Biochemist: The target is a glutaredoxin domain-containing protein from the Terrabacteria group. Where does our nanobody sit on it?

Structural biologist: On a largely hydrophobic patch where strands meet a helix, with charged residues around the rim. All structures and outcomes here are computed predictions, with no experimental confirmation.

Biochemist: The target sequence is: MSMFSTLSPYGRLSAPPVVPVVVYGRRWCGLTQMVRRYLDRNGIPYEYVDLDAHPEARSRLAWMTGGRVYNPVVYVGGEVLVQPTIGELQWALSRSGQR

The starting nanobody is: EVQLVESGGGVVQPGGSLRLSCAASGFDIDLYDMYWYRQAAGIERELIASIFFLDVTKYVDSVKGRFTISRDNSENTMYLQMNSLRAEDTGLYYCASRKYRFNGGPPGKIYWGQGTLVTVSS

A model of the two together, with the target as the first chain:
């Protein structure tokens, strides 16, 4: 049985879209680098958004998280992780089918 | 009370364009993953476009390059711009939403609109 057969409450879809993994953070943030290194070592594809290079993303993120900019914020499978531990990231990845 | 209301459906010729709207009330769409589904007669409902956290978008191959999902957080409304419409795009179009969560917990419930009809015919 393929775990990719449905994400819909109405049953099978022809092809579900891939749920992205996105890391938001500043380049010079040690916690951001640690998350990126973990994803790289485990072959998990992700997008990286450098918040110093994308001020509109920084502003929207700050607004959504109570007015402060946190580093990193990681989006995985419908879950927003604010400054996660590696264990929290692993758990979110396993729930999203990324490993 | 969470509510999603689709609008903008109608009759259009092949090659034409329509813009669908999904107005949300009772929640802030910026805190939700949002989706467009369509259902043609006799076929299961198909997910066709998604807009995720901070407007990361994904599409199924059959609509990629022709449809664009977007949202306007100031109007609390999601859109689907449909260009180069084909007869096979005819169907009932639904929007859906699911709250993403910060730092753990189970996935949120999916909320559905009632649908808006799109007919592509000459």
């Amino acid at each position: 049985m393929s775990m990719f057969s449905t994400l819909s409450p109405y049953g099978r879809l022809s092809a579900p879209p891939v749920v992205p993994v996105v890391v938001y953070g500043r380049r010079w943030c040690g916690l951001t680098q640690m998350v990126r290194r973990y994803l790289d070592r485990n072959g998990i594809p992700y997008e990286y958004v450098d918040l110093d290079a994308h001020p509109e993303a920084r502003s929207r993120l700050a607004w959504m998280t109570g007015g402060r900019v946190y580093n990193p914020v990681v989006y995985v499978g419908g879950e927003v992780l604010v400054q996660p531990t590696i264990g929290e990231l692993q758990w979110a990845l396993s729930r999203s089918g990324q490993r | 009370e969470v509510q999603l209301v689709e609008s903008g459906g109608g009759v259009v010729q092949p090659g034409g364009s329509l813009r669908l709207s999904c107005a949300a009330s009772g929640f802030d769409i910026d805190l939700y993953d949002m989706y467009w589904y369509r259902q043609a007669a006799g076929i299961e409902r198909e997910l066709i476009a998604s807009i995720f956290f901070l407007d990361v978008t994904k599409y199924v191959d059959s609509v990629k390059g022709r449809f664009t999902i977007s949202r306007d957080n100031s109007e609390n409304t999601m859109y689907l711009q449909m260009n180069s419409l084909r007869a096979e795009d005819t169907g009932l179009y639904y929007c859906a939403s699911r709250k993403y969560r910060f730092n753990g917990g189970p996935p949120g419930k999916i909320y559905w609109g009632q649908g808006t009809l799109v007919t592509v015919s000459s």

Numbering runs sequentially along each chain, rather than by an antibody scheme. The first candidate is Phe53→Tyr in the binder's CDR2 loop. Phe53 nestles among target Tyr24, Leu61, Met64, Tyr75 and Val80, and its backbone hydrogen-bonds to Tyr24. Would this swap leave binding unaffected?

Structural biologist: No, predicted binding drops, and the starting design remains the running best. No reliable pose emerges, but the added hydroxyl may be costly to bury in such a greasy pocket.

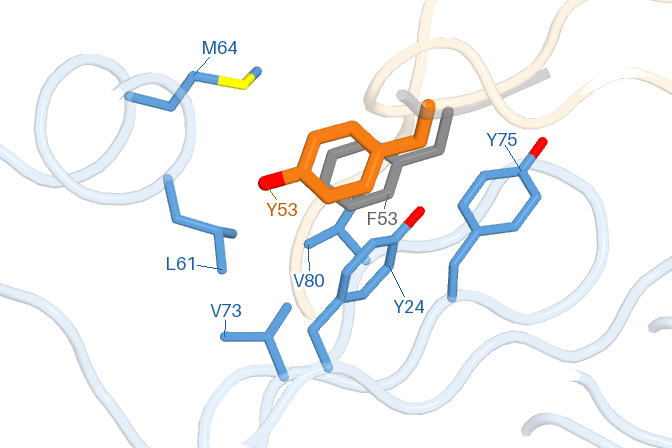
Phe53→Tyr, with the old side chain gray, the new one orange, and target residues including Tyr24, Leu61 and Tyr75 blue. In every panel, a dashed line is a polar contact in that particular model; the discussion ignores those that don't recur across predictions.

Biochemist: Next come Leu54→Glu and Gly104→Lys together. Leu54 lies against target Tyr24, Arg60, Leu61 and Met64, while Gly104, in CDR3, makes a backbone hydrogen bond to target Glu79. Is the pair a step backward?

Structural biologist: Yes, modelled binding worsens, and the pose is uncertain. A charge replacing leucine's hydrophobic contacts could be responsible, but I can't separate the swaps.

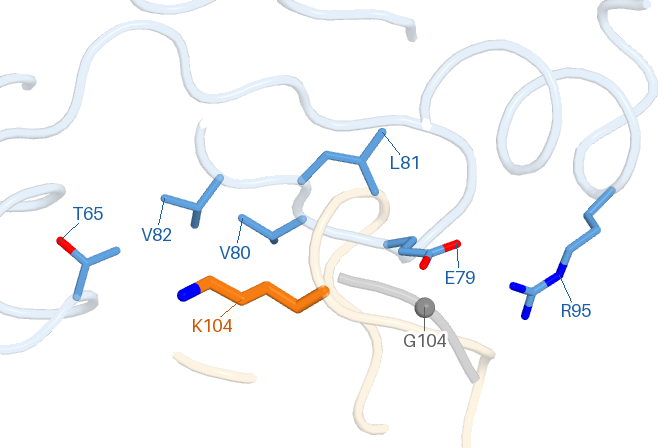
Gly104→Lys laid onto the earlier pose, near target Glu79, Val80 and Arg95.

Biochemist: Asn103 in CDR3 only grazes target Glu79, Val80 and Leu81. Does Asn103→Gln improve on the running best?

Structural biologist: No, predicted binding is on a par, so it isn't kept. Glutamine can't be placed reliably, though exchanging similar amides at a marginal contact plausibly changes little.

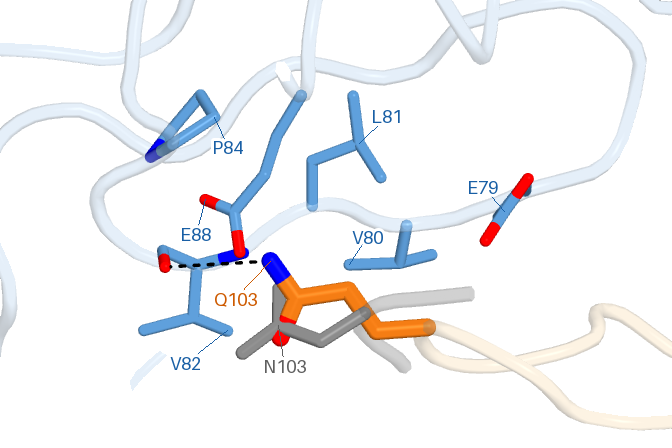
Asn103→Gln beside target Glu79, Val80 and Leu81.

Biochemist: Phe52 in CDR2 rests on target Pro20 and Tyr75. Would binding stay the same with Phe52→Ile?

Structural biologist: No, predicted binding rises greatly, making this the running best. Isoleucine touches the same residues, but the pose shifts. Binder Asp33 now leans on target Tyr75, and binder Arg101 is no longer near the positive charge of target Arg95. The smaller side chain probably lets the whole interface settle better.

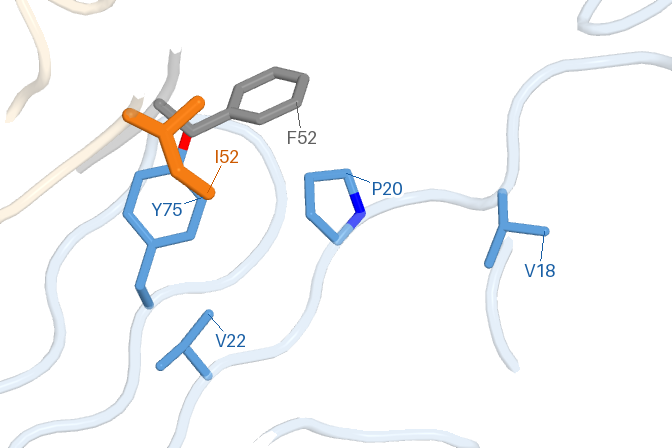
Phe52→Ile beside target Pro20, Val22 and Tyr75.

Biochemist: With Ile52 carried forward, Leu54 still meets target Tyr24, Arg60, Leu61 and Met64. Would Leu54→Asp alone be a setback?

Structural biologist: Yes, computed binding worsens sharply, with no dependable pose. An acid might seem a natural partner for target Arg60, but losing the hydrophobic contacts and stripping water from a carboxylate likely outweigh that attraction.

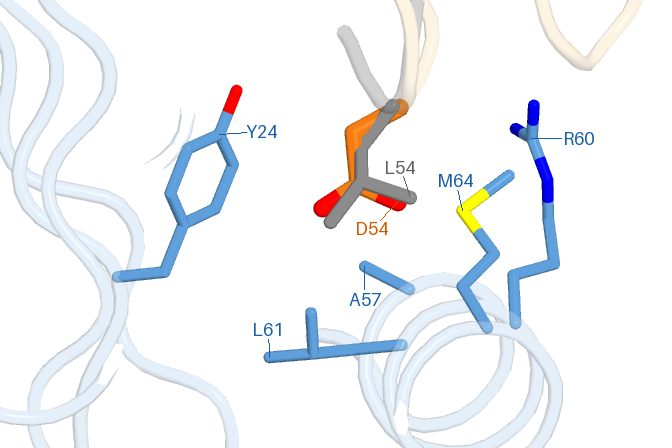
Leu54→Asp laid onto the earlier pose, among target Tyr24, Arg60 and Leu61.

Biochemist: Val56 in CDR2 now sits against target Val22 and Tyr24. Does Val56→Leu improve binding?

Structural biologist: No, predicted binding declines. Leucine keeps the contact with target Val22 but loses Tyr24. Valine's compact, branched shape seems to fit this strand surface better, so a larger hydrophobic residue needn't mean more contact.

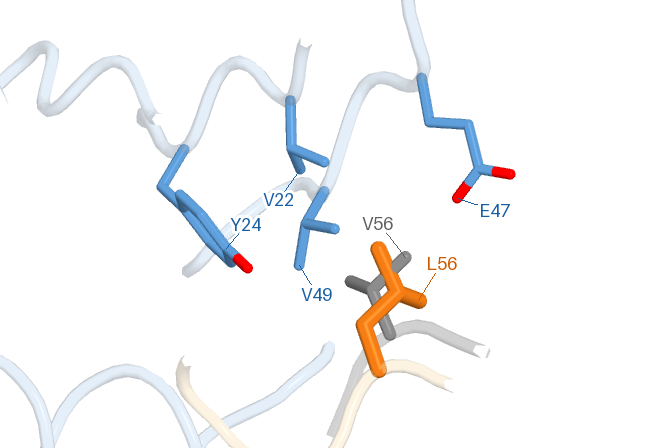
Val56→Leu beside target Val22 and Tyr24.

Biochemist: Tyr100 in CDR3 covers target Met64, Gly78 and Val80. Is it true that Tyr100→Lys would leave binding unaffected?

Structural biologist: No, binding is predicted to fall steeply. The new contacts are uncertain, but I suspect this uncharged patch offers little to compensate for partly burying lysine's charge.

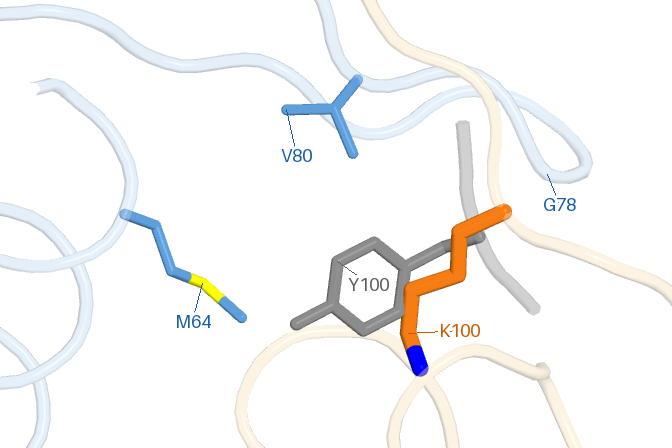
Tyr100→Lys near target Met64, Gly78 and Val80.

Biochemist: Asp55 in CDR2 forms a salt bridge with target Arg60. Would Asp55→Ala be a step backward?

Structural biologist: Yes, modelled binding worsens. Alanine makes no lasting contact, and binder Leu54 loses target Met64. One repulsion replaces another, as binder Arg71 leaves target Arg60 while binder Arg101 nears target Arg95 again. The missing salt bridge is the likeliest cost.

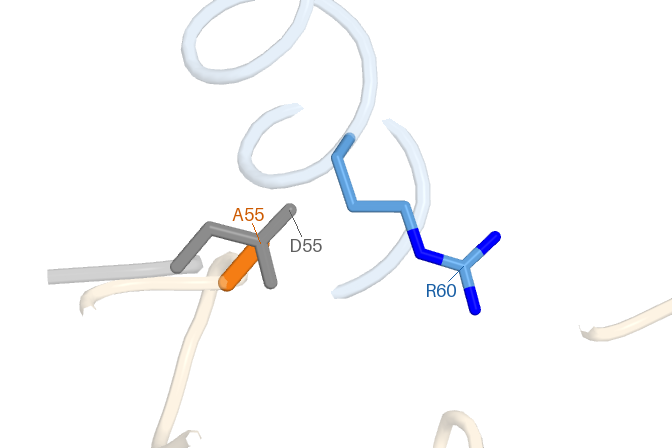
Asp55→Ala opposite target Arg60.

Biochemist: In the running best, binder Asn103 pairs backbone to backbone with target Val80 and hydrogen-bonds to the backbone of target Val82. Does the Asn103→Ser candidate bind better?

Structural biologist: No, predicted binding is level, so asparagine stays. Serine keeps the backbone pairing but not the bond to target Val82, and binder Tyr100 loses touch with target Val80. The backbone appears to matter more here than the side chain.

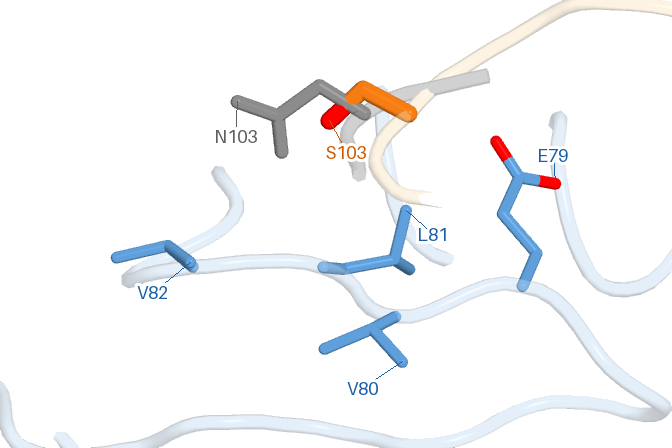
Asn103→Ser alongside target Val80 and Val82.

Biochemist: Leu54→Arg and Gly104→Arg together replace the leucine lying against target Tyr24 and the helix, and the glycine whose backbone bonds to target Glu79. Would binding be unchanged?

Structural biologist: No, computed binding drops heavily, leaving no trustworthy pose. Arginine at 54 would bring positive charge near target Arg60, and arginine at 104 might strain the loop. Either or both could be at fault.

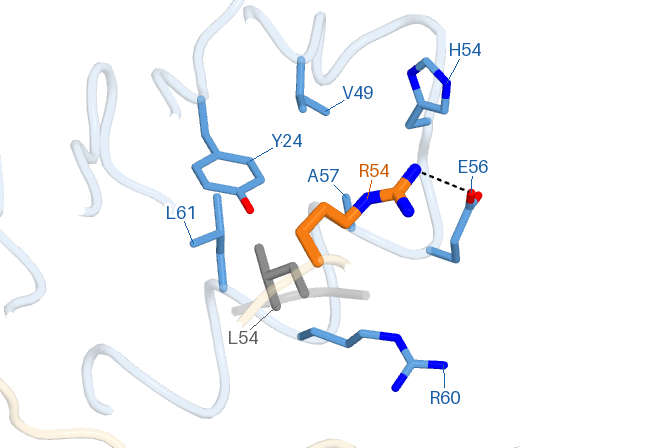
Leu54→Arg among target Tyr24, Ala57, Arg60 and Leu61.

Biochemist: Binder Ile52 contacts target Pro20 and Tyr75. Would Ile52→Gln set the binder back?

Structural biologist: Yes, predicted binding is far worse. The geometry is unresolved, but a polar amide is presumably a poor substitute for hydrocarbon against those rings.

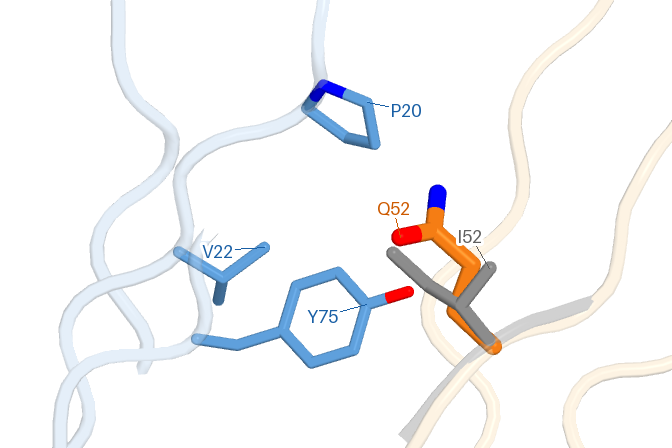
Ile52→Gln laid onto the earlier pose, beside target Pro20 and Tyr75.

Biochemist: Val56→Asn replaces the valine resting on target Val22 and Tyr24. Is binding improved over the running best?

Structural biologist: No, it declines in the prediction. Asparagine hydrogen-bonds to target Glu47, and other hydrogen bonds appear, but valine's contacts vanish. Binder Asp30 also loses its salt bridge to target Arg60, while binder Ile52 and Leu54 lose target Pro20 and Met64, respectively. The new bonds apparently don't repay those losses.

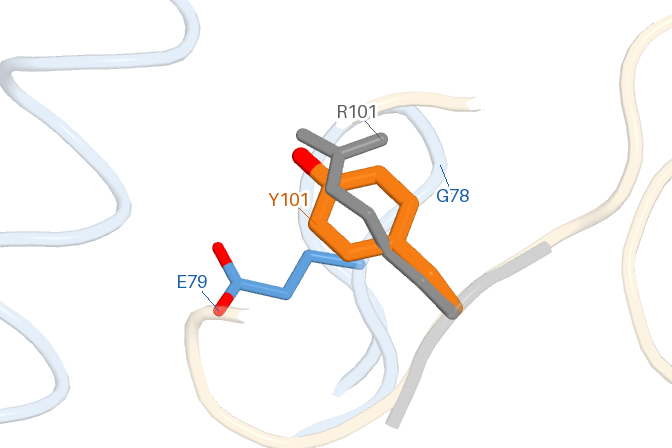
Val56→Asn near target Val22, Tyr24 and Glu47.

Biochemist: Arg101 in CDR3 pairs its backbone with those of target Gly78 and Val80, and lies along target Glu79, forming a salt bridge. Would Arg101→Tyr leave binding as it is?

Structural biologist: Yes, predicted binding is essentially unaffected, and arginine stays. Tyrosine preserves the backbone bonds and rests on target Gly78 and Glu79, while binder Arg98 gains a hydrogen bond to the backbone of target Gly77. Either the salt bridge contributes little or these contacts make up for it.

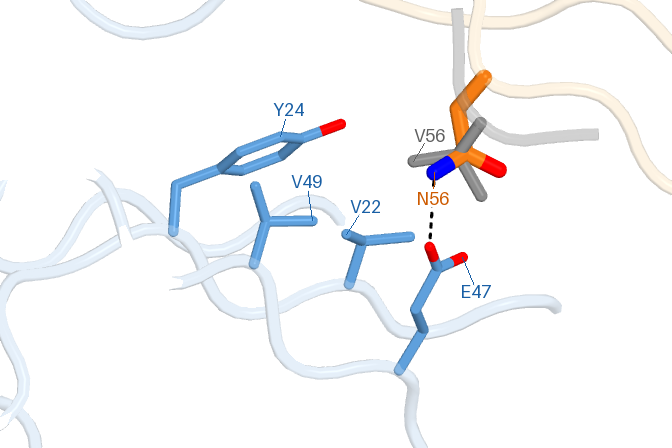
Val56→Asn near target Val22, Tyr24 and Glu47.

Biochemist: Now take Leu31→Phe with Phe53→Leu. Leu31, in CDR1, has no stable target contact, while Phe53 fills the pocket of target Tyr24, Leu61, Met64, Tyr75 and Val80. Is this a step backward?

Structural biologist: No, it's a predicted step forward, and both swaps enter the running best. Phe31 reaches target Trp63 and Met64, while Leu53 keeps the pocket contacts and backbone bond. Binder Leu54 trades target Met64 for Ala57, and binder Tyr100 gains target Tyr75, though contacts with target Pro20 and Val82 are lost. The benefit could come from the new ring on the helix, an easier pocket fit, or both.

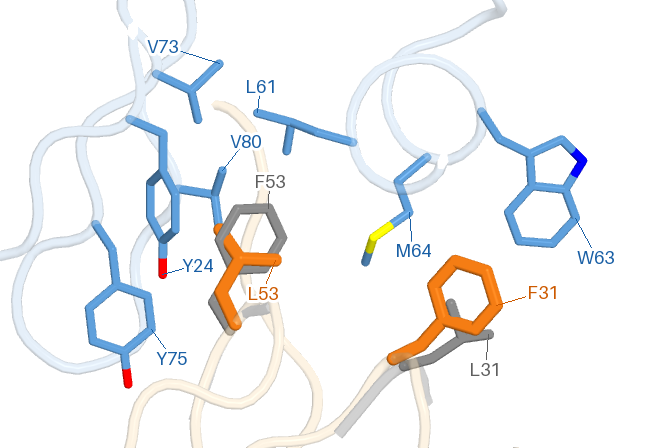
Leu31→Phe and Phe53→Leu with target Tyr24, Trp63, Met64 and Tyr75.

Biochemist: Binder Ile52 now touches just Tyr75 on the target. Does Ile52→Val improve binding?

Structural biologist: No, modelled binding declines. Valine still meets target Tyr75, but the pose shifts. Since isoleucine also outdoes phenylalanine, this position seems to favor an intermediate size.

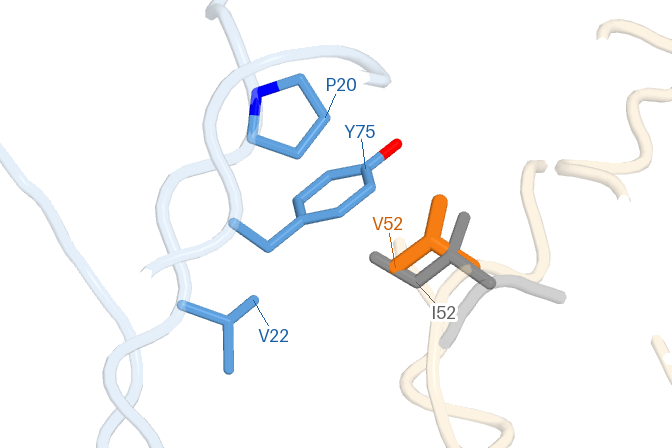
Ile52→Val beside target Pro20, Val22 and Tyr75.

Biochemist: Binder Leu54 now sits among target Tyr24, Ala57, Arg60 and Leu61. Would Leu54→Trp leave binding unaffected?

Structural biologist: No, predicted binding falls a long way, and no pose is convincing. Tryptophan is hydrophobic, but probably too bulky for this space between strand and helix.

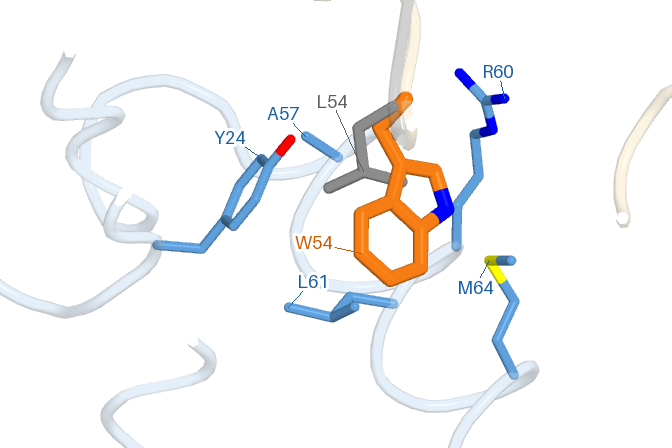
Leu54→Trp laid onto the earlier pose, among target Tyr24, Ala57, Arg60 and Leu61.

Biochemist: Asp33 in CDR1 both touches and hydrogen-bonds to target Tyr75. Would Asp33→Phe lose ground?

Structural biologist: Yes, computed binding is much worse. I can't say where the ring would settle, but it cannot supply that hydrogen bond and may crowd the tyrosine.

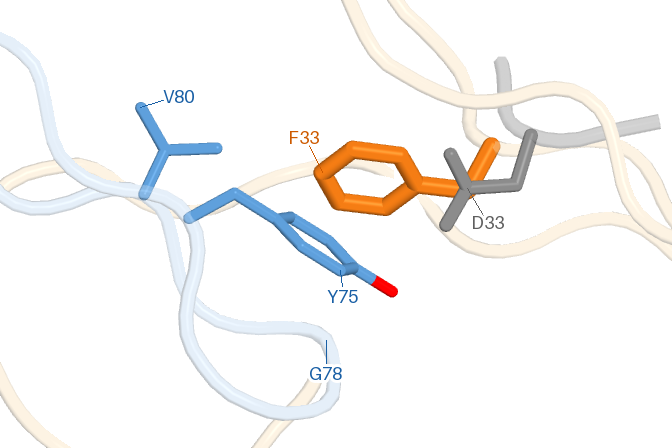
Asp33→Phe near target Tyr75, Gly78 and Val80.

Biochemist: Ile52→Tyr and Leu54→Phe come together, replacing the isoleucine on target Tyr75 and the leucine between target Tyr24 and the helix. Does this candidate beat the running best?

Structural biologist: No, predicted binding declines severely, without a clear pose. Crowding by the rings would fit the other results at both positions, though neither swap is isolated here.

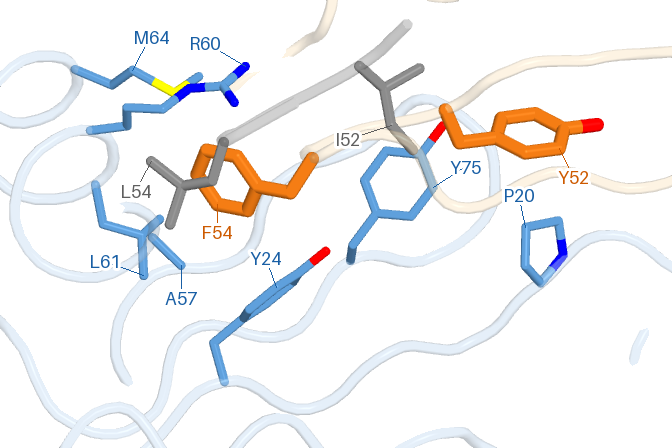
Ile52→Tyr and Leu54→Phe with target Pro20, Tyr24, Leu61 and Tyr75.

Biochemist: Binder Tyr100 now contacts target Met64, Tyr75 and Val80. Would binding hold steady with Tyr100→Leu?

Structural biologist: No, it is predicted to rise, and the swap is kept. Leucine retains target Tyr75 and Val80 and trades Met64 for Gly78. Together with the lysine result, that suggests the patch suits a compact hydrophobic side chain and needs no aromatic ring.

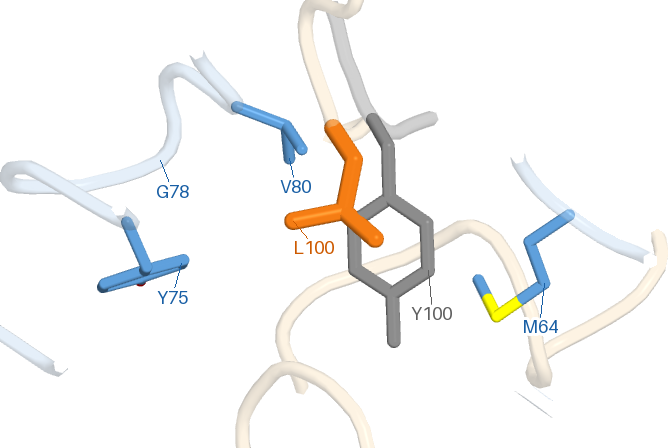
Tyr100→Leu among target Met64, Tyr75, Gly78 and Val80.

Biochemist: Which design is best overall?

Structural biologist: The one carrying Leu31→Phe, Phe52→Ile, Phe53→Leu and Tyr100→Leu. It is predicted to bind far better than the start, with a confidently modelled interface.

Its sequence is: EVQLVESGGGVVQPGGSLRLSCAASGFDIDFYDMYWYRQAAGIERELIASIILLDVTKYVDSVKGRFTISRDNSENTMYLQMNSLRAEDTGLYYCASRKLRFNGGPPGKIYWGQGTLVTVSS

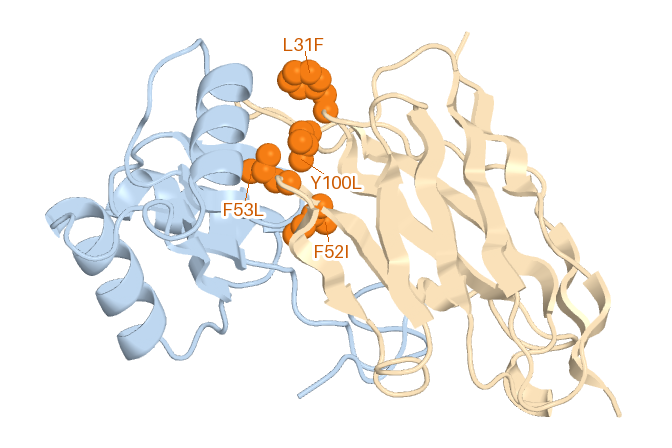
The final complex, with the target pale blue, the binder pale orange and the side chains that differ from the start as orange spheres.

Biochemist: So what does this target want from a binder?

Structural biologist: The predictions favor closely fitted aliphatic side chains at the centre: binder Ile52 on target Tyr75, Leu53 in the hydrophobic pocket, Leu54 against the helix, Val56 on target Val22 and Tyr24, and Leu100 over target Tyr75 and Val80. Binder Phe31 adds a ring on target Met64, though its benefit is seen only together with Leu53.

Around that centre, they favor keeping binder Asp33 bonded to target Tyr75 and the CDR3 backbone paired with target Gly78 and Val80, while the side chains at 101 and 103 tolerate the swaps tried. At the rim, binder Asp30, Lys58 and Arg101 form salt bridges with target Arg60, Glu47 and Glu79, respectively. Binder Asp55 is favored over alanine, although its salt bridge is absent from the final model.

The predictions argue against charged or polar replacements in the hydrophobic centre, large rings at binder positions 33, 52 and 54, and even small size changes such as valine at 52 or leucine at 56.